This target is a VRR-NUC domain-containing protein from the archaeon Candidatus Marsarchaeota, and the chain used here may be only one domain of it. VRR-NUC domains are associated with nucleases.

Target sequence: MSNYTKGRAREYRVKKKLEEEGALWVVRSYGSHGLFDLTAVFPDGTRLIQVKKDYMSPKERRKLEAFARRLRAKNISVEVWFTSPRLRVERFRGSP

The site is a mixed surface. Strands supply greasy and aromatic residues such as Leu24, Trp25, Val27, Val41, Leu48 and Ile76, while Phe67 and Leu71 come from helices. Around them run more polar loops: Ser29 to Ser32, Pro43 and Asp44, and Arg72 to Asn75.

The binder is a nanobody, a single antibody domain that usually grips its target with three loops, CDR1, CDR2 and CDR3. Residues are numbered sequentially along each chain.

Starting binder: EVQLVESGGGLVQAGGSLRLSCVASGITISSHTLAWYRQPPGNERDWVATIGGSSTTYADSVKGRFTVSRDNAKNTLYLQMNSLEPEDTATYYCWDIKYIIWGQGTLVTVSS

The two are predicted to dock like this:
């Protein structure tokens, strides 16, 4: 399986999990300069999501942190989902 | 180029109504998930409502008072705000969830 195809599979896995958690819509994002992979709309808010296997570089992390501080919104969260070894989520400052 | 332009804000007395507009260019809004959010003076931005496909969702604080709609022929998203309260005072922003872009905002001031 190519790296591109593996990346799409990880996004699909995260999408399915978000739907199981109650997302009304999960769409692929074309966010500012490709910052997010998915946007998930819930009855009580919106999550902006970057999907990673198991690692995020310090540079990428700083970009997400800066975006979250600039956004500063209730009920809109900036999240990174890691898929390996198991699904886990990190939320960034400036999002609930 | 994708642009969203909000308008329709102004000063209104408590109990009054306003309709905000968000005119989109560079996208066809009928195929996008769109949202309204607001920023009260000196506070964080707060989600108001989202419309995508046939589904619309609202924050609890506005449910029953605000209605999101769109006019596909005019490529325009609307926010109808009824029974306005001083706590609704904010700059209102239109947001395209898919492209993660927003407009410059339109100010709504609700006086008691």
């Amino acid at each position: 399986m190519s790296n591109y195809t593996k990346g799409r599979a990880r996004e699909y896995r995260v999408k399915k999990k978000l739907e199981e958690e109650g997302a009304l819509w999960v769409v692929r994002s074309y966010g500012s300069h490709g910052l997010f992979d998915l946007t998930a709309v819930f009855p009580d808010g919106t999550r902006l999501i970057q999907v990673k296997k198991d690692y995020m570089s310090p540079k990428e992390r700083r970009k997400l942190e800066a975006f979250a501080r600039r956004l500063r919104a209730k009920n809109i969260s900036v999240e990174v989902w890691f898929t390996s070894p198991r699904l886990r989520v990190e939320r960034f400052r400036g999002s609930p | 180029e994708v642009q969203l332009v909000e308008s329709g804000g102004g000063l209104v007395q408590a109990g009054g109504s306003l309709r905000l507009s968000c005119v989109a260019s560079g996208i066809t809004i009928s195929s996008h998930t769109l949202a309204w959010y607001r920023q009260p003076p000196g506070n964080e931005r707060d989600w108001v409502a989202t419309i995508g496909g046939s589904s619309t969702t609202y924050a609890d604080s506005v449910k029953g008072r605000f209605t999101v709609s769109r006019d596909n022929a005019k490529n325009t998203l609307y926010l109808q705000m009824n029974s306005l309260e001083p706590e609704d005072t904010a700059t209102y922003y239109c947001w395209d969830i898919k492209y993660i872009i927003w407009g410059q905002g339109t100010l709504v001031t609700v006086s008691s």

Nothing described here was made or tested in a laboratory; structures and binding effects alike are computed. For the starting binder, the modelling could not settle how it sits on the target, so its contacts can't be read reliably. Each round below is compared with the running best, which at first is this starting binder.

## Round 1: p.Gly53Ile/p.Ser54Ile

The binder carrying p.Gly53Ile/p.Ser54Ile was predicted to underperform the running best. Both positions lie in CDR2, where two small residues gave way to bulky, greasy ones. Neither version had a dependable placement, so the contacts don't explain the drop. The starting binder was kept.

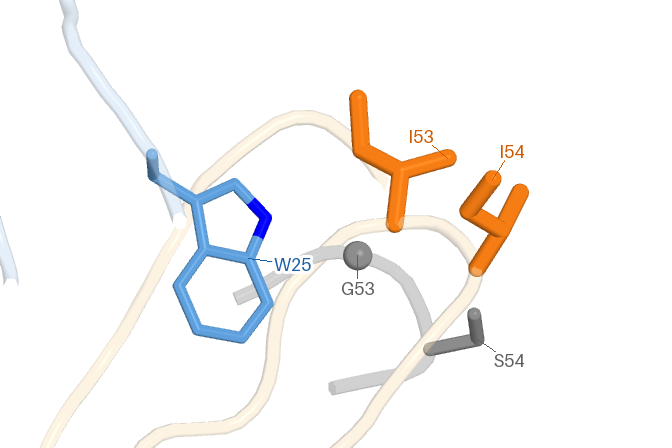
Close-up of p.Gly53Ile/p.Ser54Ile near the target's Trp25, with old side chains in gray, new ones in orange and the target in blue. Dashes in these pictures mark polar contacts in a single prediction; some don't hold up in repeat predictions, and the text doesn't count them.

## Round 2: p.Tyr99Trp

In the p.Tyr99Trp variant, the interaction with the target was predicted to be preserved. Residue 99 is in CDR3, and the mutation swapped one large aromatic side chain for another. That similarity may be why little changed, though the placement was uncertain before and after. The starting binder remained the running best.

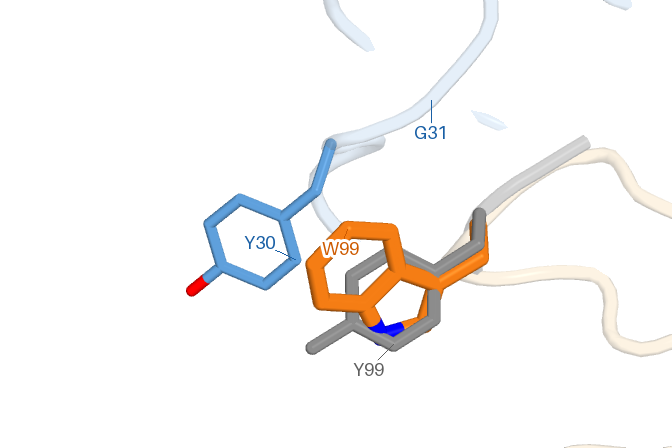
Close-up of p.Tyr99Trp with the target's Tyr30 and Gly31.

## Round 3: p.Tyr99Thr

p.Tyr99Thr likely left complex formation unaffected, by the same kind of prediction. Here the aromatic ring was lost altogether, replaced by a small polar side chain. In the model, Thr99 only grazed the target's Gly31 and Ser32. With no reliable picture of what Tyr99 had been doing, there was little to compare. The starting binder stayed in place.

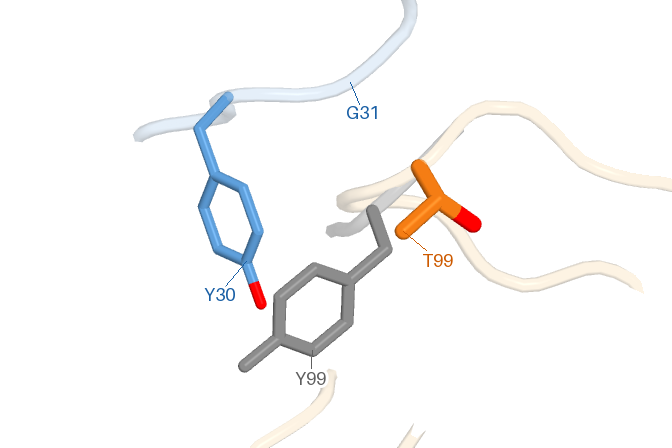
Close-up of p.Tyr99Thr with the target's Tyr30 and Gly31.

## Round 4: p.Ser55Glu

The binder carrying p.Ser55Glu was predicted to match the running best. This CDR2 mutation introduced a negative charge in place of a small polar group. No trustworthy contact was seen for either residue, so the model offers no reason for the tie. The starting binder was carried forward again.

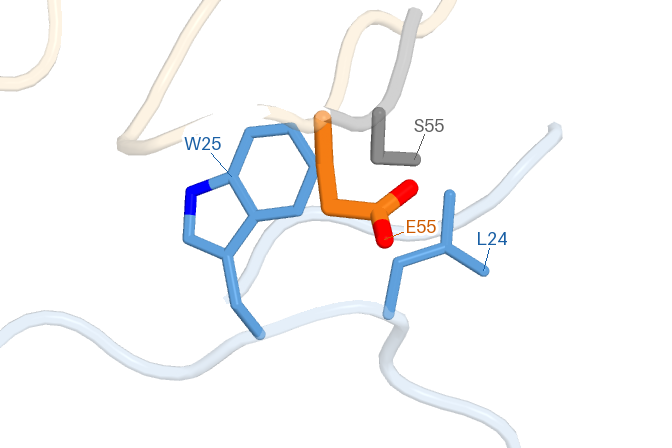
Close-up of p.Ser55Glu near the target's Leu24 and Trp25.

## Round 5: p.Thr50Asp

In the p.Thr50Asp variant, the interaction with the target was predicted to be weakened. Thr50 sits at the start of CDR2, and aspartate is close to it in size but negatively charged. The charge is therefore a possible culprit, but neither version was placed well enough to show what it met. The starting binder was retained.

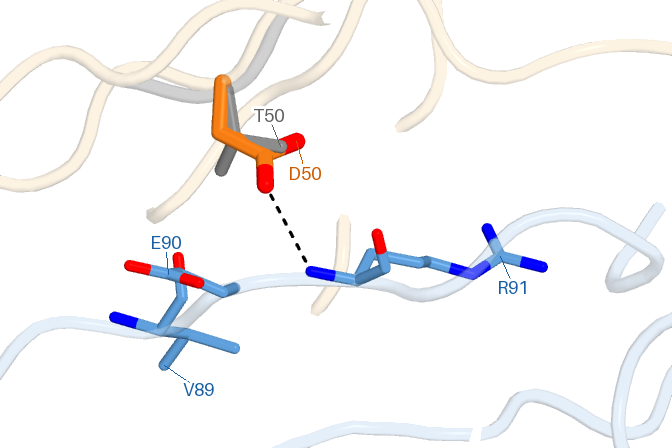
Close-up of p.Thr50Asp, with the old binder laid onto the new pose, near the target's Val89, Glu90 and Arg91.

## Round 6: p.Trp95Arg/p.Ile97Lys

p.Trp95Arg/p.Ile97Lys likely disfavored complex formation, according to the prediction. Two greasy CDR3 residues became long, positively charged ones. Losing that greasy surface may have hurt, but the placement was unsettled throughout, and the two mutations can't be separated. The starting binder was still the running best.

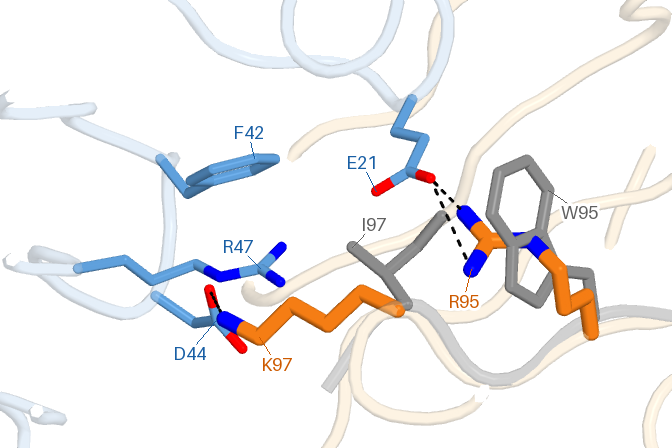
Close-up of p.Trp95Arg/p.Ile97Lys, with the old binder laid onto the new pose, near the target's Glu21, Phe42, Asp44 and Arg47.

## Round 7: p.Ile97Asn

The binder carrying p.Ile97Asn was predicted to outperform the running best. The same CDR3 position now held a polar, uncharged side chain, and the modelled contacts became readable. The backbone of Asn97 formed a hydrogen bond to the target's Thr39, and the residue rested against that threonine. A polar side chain may simply suit this polar neighbor better than isoleucine did. This variant became the running best.

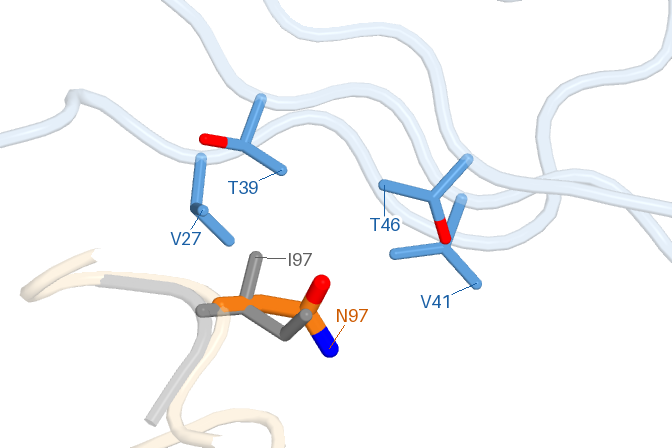
Close-up of p.Ile97Asn with the target's Val27, Thr39, Val41 and Thr46.

## Round 8: p.Thr50Asp/p.Lys98Phe/p.Tyr99Phe

In the p.Thr50Asp/p.Lys98Phe/p.Tyr99Phe variant, the interaction with the target was predicted to be greatly weakened. In the running best, Thr50 leaned on the target's Trp25 and Val41. Lys98 and Tyr99, neighbors in CDR3, both lay against Tyr30, and Lys98 also shared a backbone-to-backbone hydrogen bond with it. None of this could be placed reliably afterward. A negative charge facing Trp25 and Val41 may have contributed, but the three mutations came together and no single one can be blamed. The p.Ile97Asn design was kept.

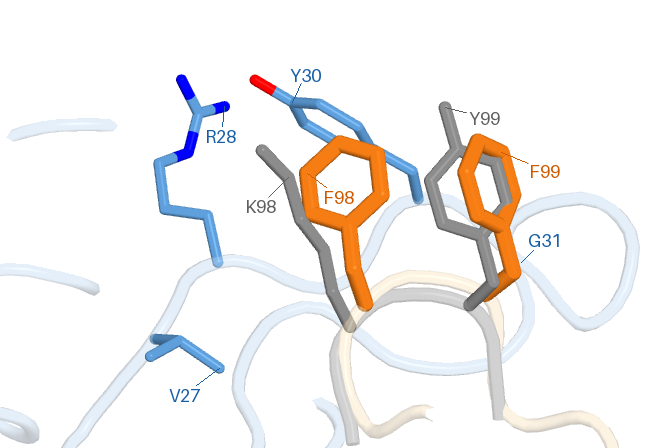
Close-up of p.Lys98Phe and p.Tyr99Phe, with the variant laid onto the earlier design's pose, near the target's Val27, Arg28, Tyr30 and Gly31.

## Round 9: p.Tyr99Asn

p.Tyr99Asn likely disfavored complex formation, and by a large predicted margin. Tyr99 had been lying against the target's Tyr30; with asparagine there, the model no longer found a dependable placement. The likely reason is the loss of an aromatic surface that Tyr30 could rest on. The p.Ile97Asn design held its place.

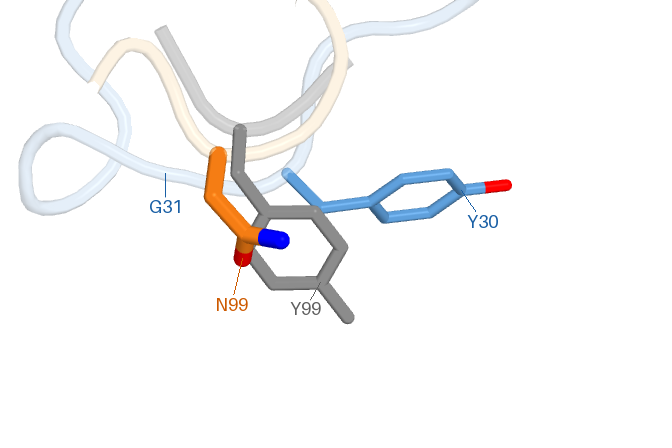
Close-up of p.Tyr99Asn with the target's Tyr30 and Gly31.

## Round 10: p.Thr33Trp/p.Gly53Ser/p.Tyr99Asn

The binder carrying p.Thr33Trp/p.Gly53Ser/p.Tyr99Asn was predicted to outperform the running best by a wide margin. In CDR1, Thr33 had touched only the target's Trp25, whereas Trp33 covered Leu24, Trp25 and Val41. Residue 53 made no steady contact either way, and Asn99 merely brushed Tyr30, Gly31 and Ser32.

The surroundings shifted too. Trp47 now met Asp44, and the side chain of Thr57 hydrogen-bonded to the backbone of Pro43. In exchange, Glu44 lost a hydrogen bond to the backbone of Lys74, and Thr50 let go of Trp25. The large aromatic surface of Trp33 is the likeliest source of the gain, although p.Gly53Ser came with it. This design became the running best.

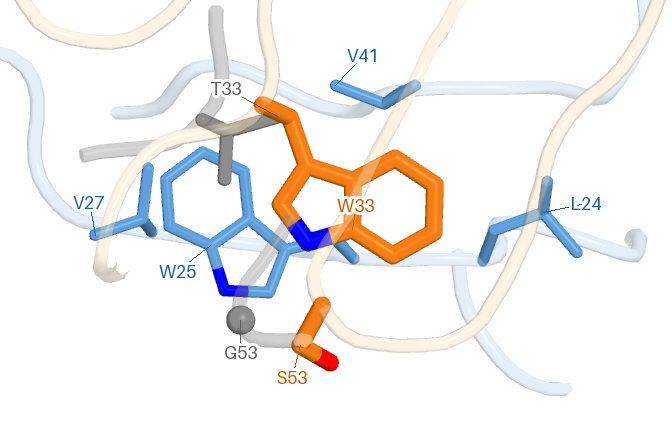
Close-up of p.Thr33Trp and p.Gly53Ser with the target's Leu24, Trp25, Val27 and Val41.

## Round 11: p.Trp33Lys/p.Lys98Arg/p.Asn99Ser

In the p.Trp33Lys/p.Lys98Arg/p.Asn99Ser variant, the interaction with the target was predicted to be greatly weakened. Before the change, Trp33 covered Leu24, Trp25 and Val41, and Lys98 reached Trp25, Val27 and Tyr30. Afterward, no dependable placement remained. Putting a charged lysine against a greasy patch is a plausible cause, though the other two mutations may share it. The round 10 design was kept.

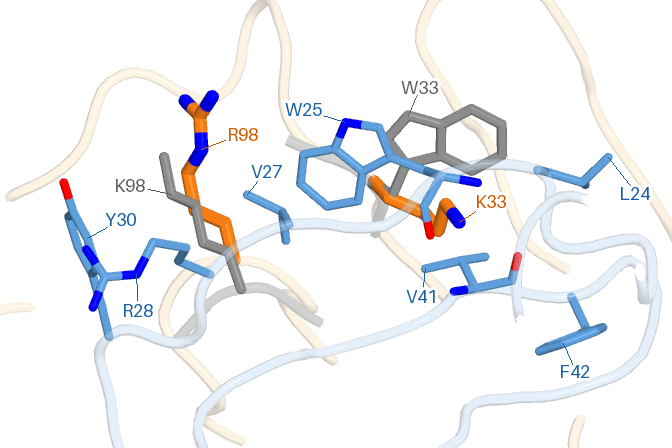
Close-up of p.Trp33Lys and p.Lys98Arg, with the variant laid onto the earlier design's pose, near the target's Leu24, Trp25, Val27, Arg28, Tyr30, Val41 and Phe42.

## Round 12: p.His32Phe/p.Trp33Phe/p.Thr57Ser

p.His32Phe/p.Trp33Phe/p.Thr57Ser likely disfavored complex formation, the prediction said. Yet the contacts looked the same. Residue 32 still skimmed Trp25, residue 33 still covered Leu24, Trp25 and Val41, and residue 57 kept its hydrogen bond to the backbone of Pro43. Phenylalanine is smaller than tryptophan and may fill the patch less fully, but the contact list doesn't show it. The round 10 design stayed ahead.

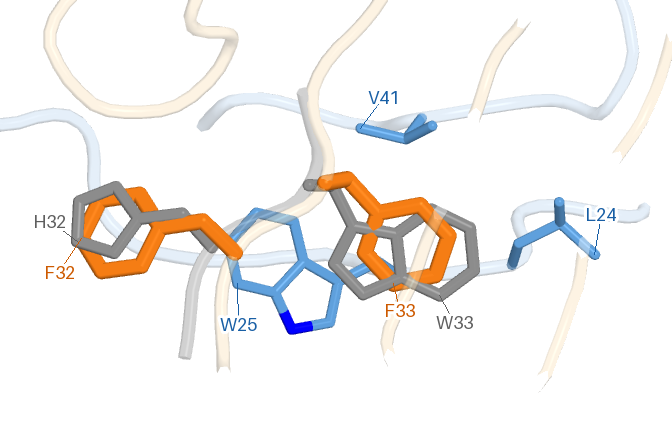
Close-up of p.His32Phe and p.Trp33Phe with the target's Leu24, Trp25 and Val41.

## Round 13: p.Lys98Ile

The binder carrying p.Lys98Ile was predicted to underperform the running best. Lys98 had touched Trp25, Val27 and Tyr30, and its backbone was bonded to that of Tyr30. Ile98 kept Trp25 and Tyr30 but lost Val27 and the backbone bond, while nearby Asn97 gained contact with Thr46. The missing hydrogen bond probably accounts for some of the loss. The round 10 design was retained.

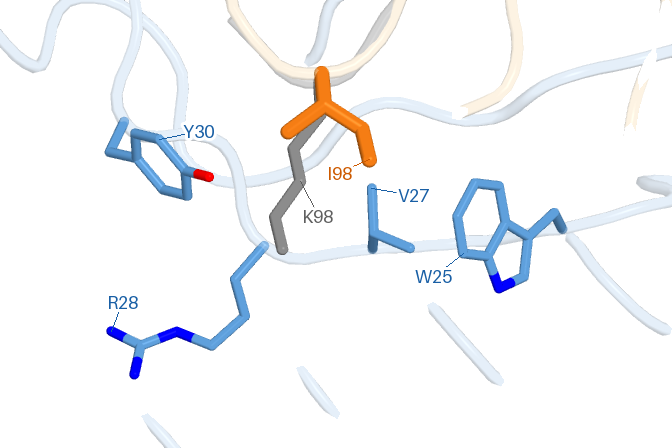
Close-up of p.Lys98Ile with the target's Trp25, Val27, Arg28 and Tyr30.

## Round 14: p.Trp33Ile

In the p.Trp33Ile variant, the interaction with the target was predicted to be weakened. Ile33 touched Trp25 and Val27 but no longer reached Leu24 or Val41. Thr50 regained Trp25, while Trp47 lost Asp44 and Thr57 lost Pro43 entirely, hydrogen bond included. Isoleucine is greasy but smaller than tryptophan and not aromatic, which may be why it held the patch less well. The round 10 design was still the running best.

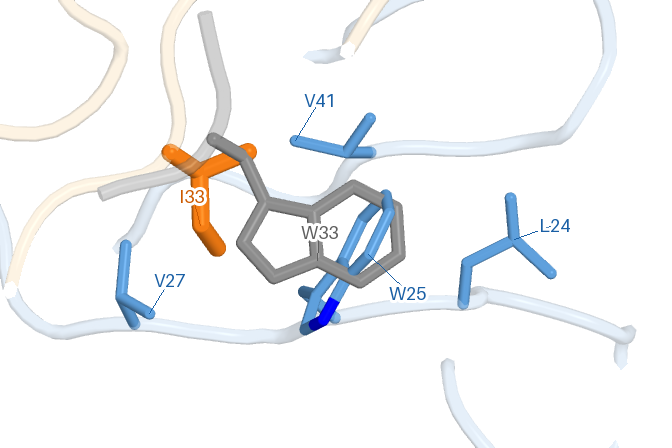
Close-up of p.Trp33Ile with the target's Leu24, Trp25, Val27 and Val41.

## Round 15: p.Trp95Ser/p.Asn99Val

p.Trp95Ser/p.Asn99Val likely disfavored complex formation, with a large predicted loss. Trp95, at the start of CDR3, had been nestled against the target's Leu48 and Ile76, whereas Asn99 made only glancing contact with the Tyr30 loop. The variant had no dependable placement. Serine is too small and polar to replace tryptophan's greasy surface, a likely factor, though p.Asn99Val was not tested apart from it. The round 10 design was carried forward.

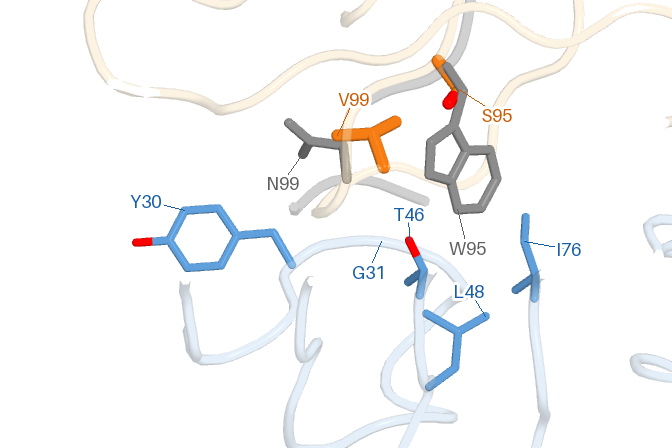
Close-up of p.Trp95Ser/p.Asn99Val, with the variant laid onto the earlier design's pose, near the target's Tyr30, Gly31, Thr46, Leu48 and Ile76.

## Round 16: p.Trp33Lys/p.Ser53Gly/p.Ile100Val

The binder carrying p.Trp33Lys/p.Ser53Gly/p.Ile100Val was predicted to fall far short of the running best. Trp33 had its greasy patch, Ser53 had no steady partner, and Ile100, in CDR3, sat against Phe36 and Leu48. All of these placements became unreliable. Lysine's charge against Leu24, Trp25 and Val41 is again the plainest suspect, but it was not tested alone. The round 10 design was kept.

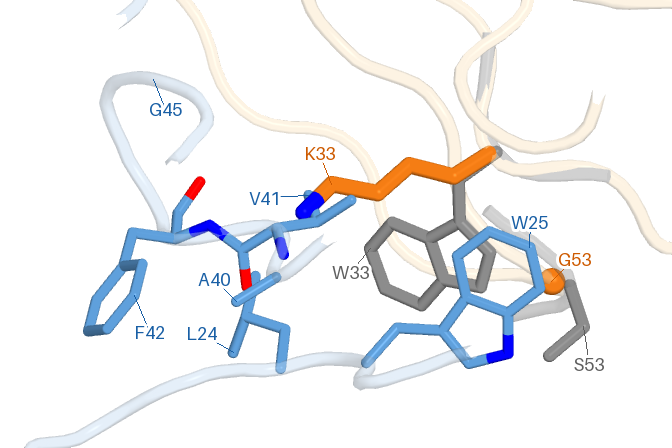
Close-up of p.Trp33Lys and p.Ser53Gly, with the variant laid onto the earlier design's pose, near the target's Leu24, Trp25, Ala40, Val41, Phe42 and Gly45.

## Round 17: p.Ser31Arg/p.Asn97Thr/p.Ile100Asp

In the p.Ser31Arg/p.Asn97Thr/p.Ile100Asp variant, the interaction with the target was predicted to be greatly weakened. Ser31, in CDR1, had barely met Trp25. Asn97 did more: a backbone hydrogen bond to Thr39, another hydrogen bond to Thr46, and contact with Val41. Ile100 lay against Phe36 and Leu48, where a charged aspartate would be a poor match. That may explain part of the collapse, but the three mutations can't be untangled. The round 10 design remained in front.

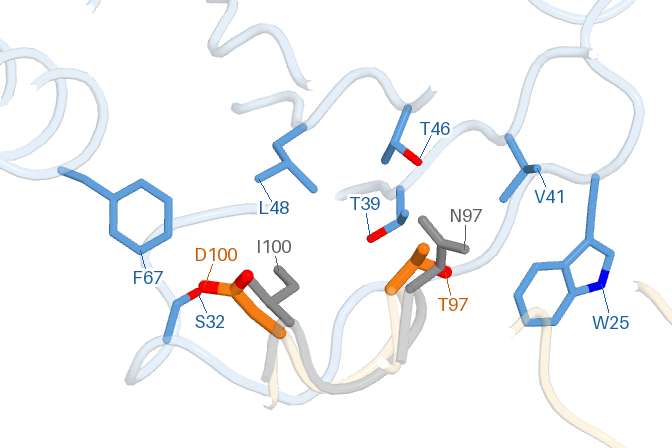
Close-up of p.Asn97Thr and p.Ile100Asp, with the variant laid onto the earlier design's pose, near the target's Trp25, Ser32, Thr39, Val41, Thr46, Leu48 and Phe67.

## Round 18: p.His32Thr/p.Asn99Gly

p.His32Thr/p.Asn99Gly likely favored complex formation, by prediction. Both residues were at the fringe of the interface. Thr32 grazed Trp25 just as His32 had, and Gly99 still brushed Gly31 and Ser32 but not Tyr30. These contacts don't explain the improvement, nor do they show which mutation mattered. The design became the running best.

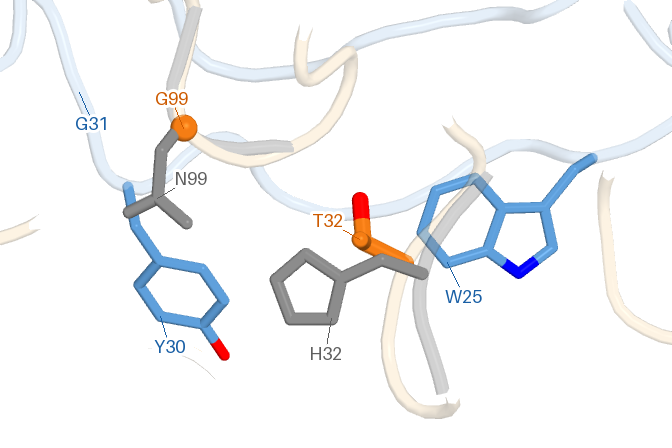
Close-up of p.His32Thr/p.Asn99Gly with the target's Trp25, Tyr30 and Gly31.

## Round 19: p.Lys98Arg/p.Ile100Pro

The binder carrying p.Lys98Arg/p.Ile100Pro was predicted to underperform the running best by a large margin. Arg98 kept Lys98's contacts with Trp25 and Val27 and its backbone bond to Tyr30, and even rested against Tyr30. Ile100, however, had touched Ser32, Phe36, Leu48 and Phe67, and Pro100 kept only Phe67. Trp102 also lost Ala73. The lost greasy contact at position 100 is the likelier cause, though the pair was tested only together. The round 18 design was kept.

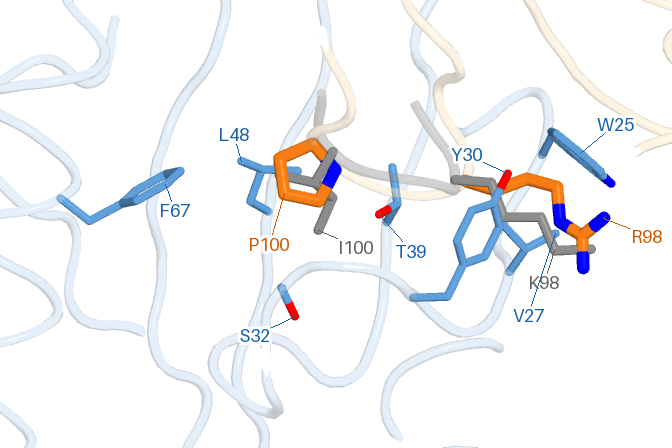
Close-up of p.Lys98Arg/p.Ile100Pro with the target's Trp25, Val27, Tyr30, Ser32, Thr39, Leu48 and Phe67.

## The design that came out ahead

The overall best was the round 18 design, predicted to bind far better than the start. It carries p.His32Thr/p.Thr33Trp/p.Gly53Ser/p.Ile97Asn/p.Tyr99Gly, and its modelled placement is now well defined.

Final binder: EVQLVESGGGLVQAGGSLRLSCVASGITISSTWLAWYRQPPGNERDWVATIGSSSTTYADSVKGRFTVSRDNAKNTLYLQMNSLEPEDTATYYCWDNKGIIWGQGTLVTVSS

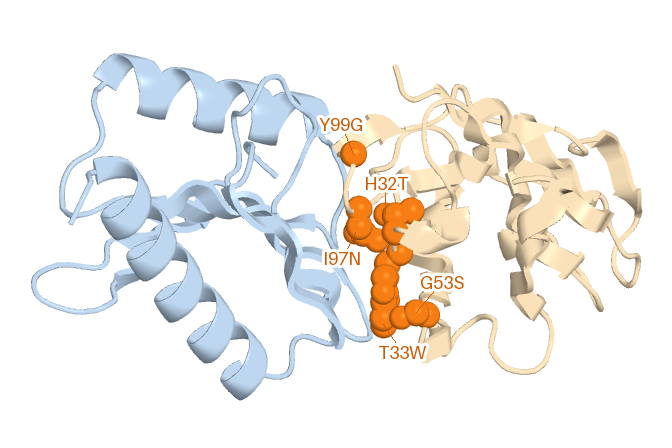
The whole final complex, with the target in pale blue, the binder in pale orange and the side chains that differ from the start as orange spheres.

## What this target wants from a binder

The predictions favor a broad aromatic residue at position 33, over the target's Leu24, Trp25 and Val41. Isoleucine alone was worse there, phenylalanine was worse in company, and lysine appeared in two variants that fell far behind.

In CDR3, they favor greasy side chains at 95, against Leu48 and Ile76, and at 100, against Ser32, Phe36, Leu48 and Phe67. Every replacement at these two positions lost ground, but always alongside other mutations. Between them, position 97 favors asparagine, which beat isoleucine on its own and bonds with Thr39 and Thr46. Position 98 favors lysine over isoleucine; arginine kept the contacts, so its case is open.

Position 99 depends on its surroundings. Asparagine there looked harmful alone, yet was tolerated beside Trp33 and Ser53, and glycine later did well together with Thr32.

At the edge, Thr57 holds the backbone of Pro43. The framework, never varied here, adds Trp47 near Pro43, Asp44 and Asn75, Arg45 along Leu71 to Lys74, and a salt bridge from Asp46 to Lys74; these seem worth keeping.

What the predictions advise against is charge facing the greasy patches, such as lysine at 33 or aspartate at 100, and also aspartate at 50, which was worse even alone. Bulky, greasy residues at 53 and 54 together fared poorly too.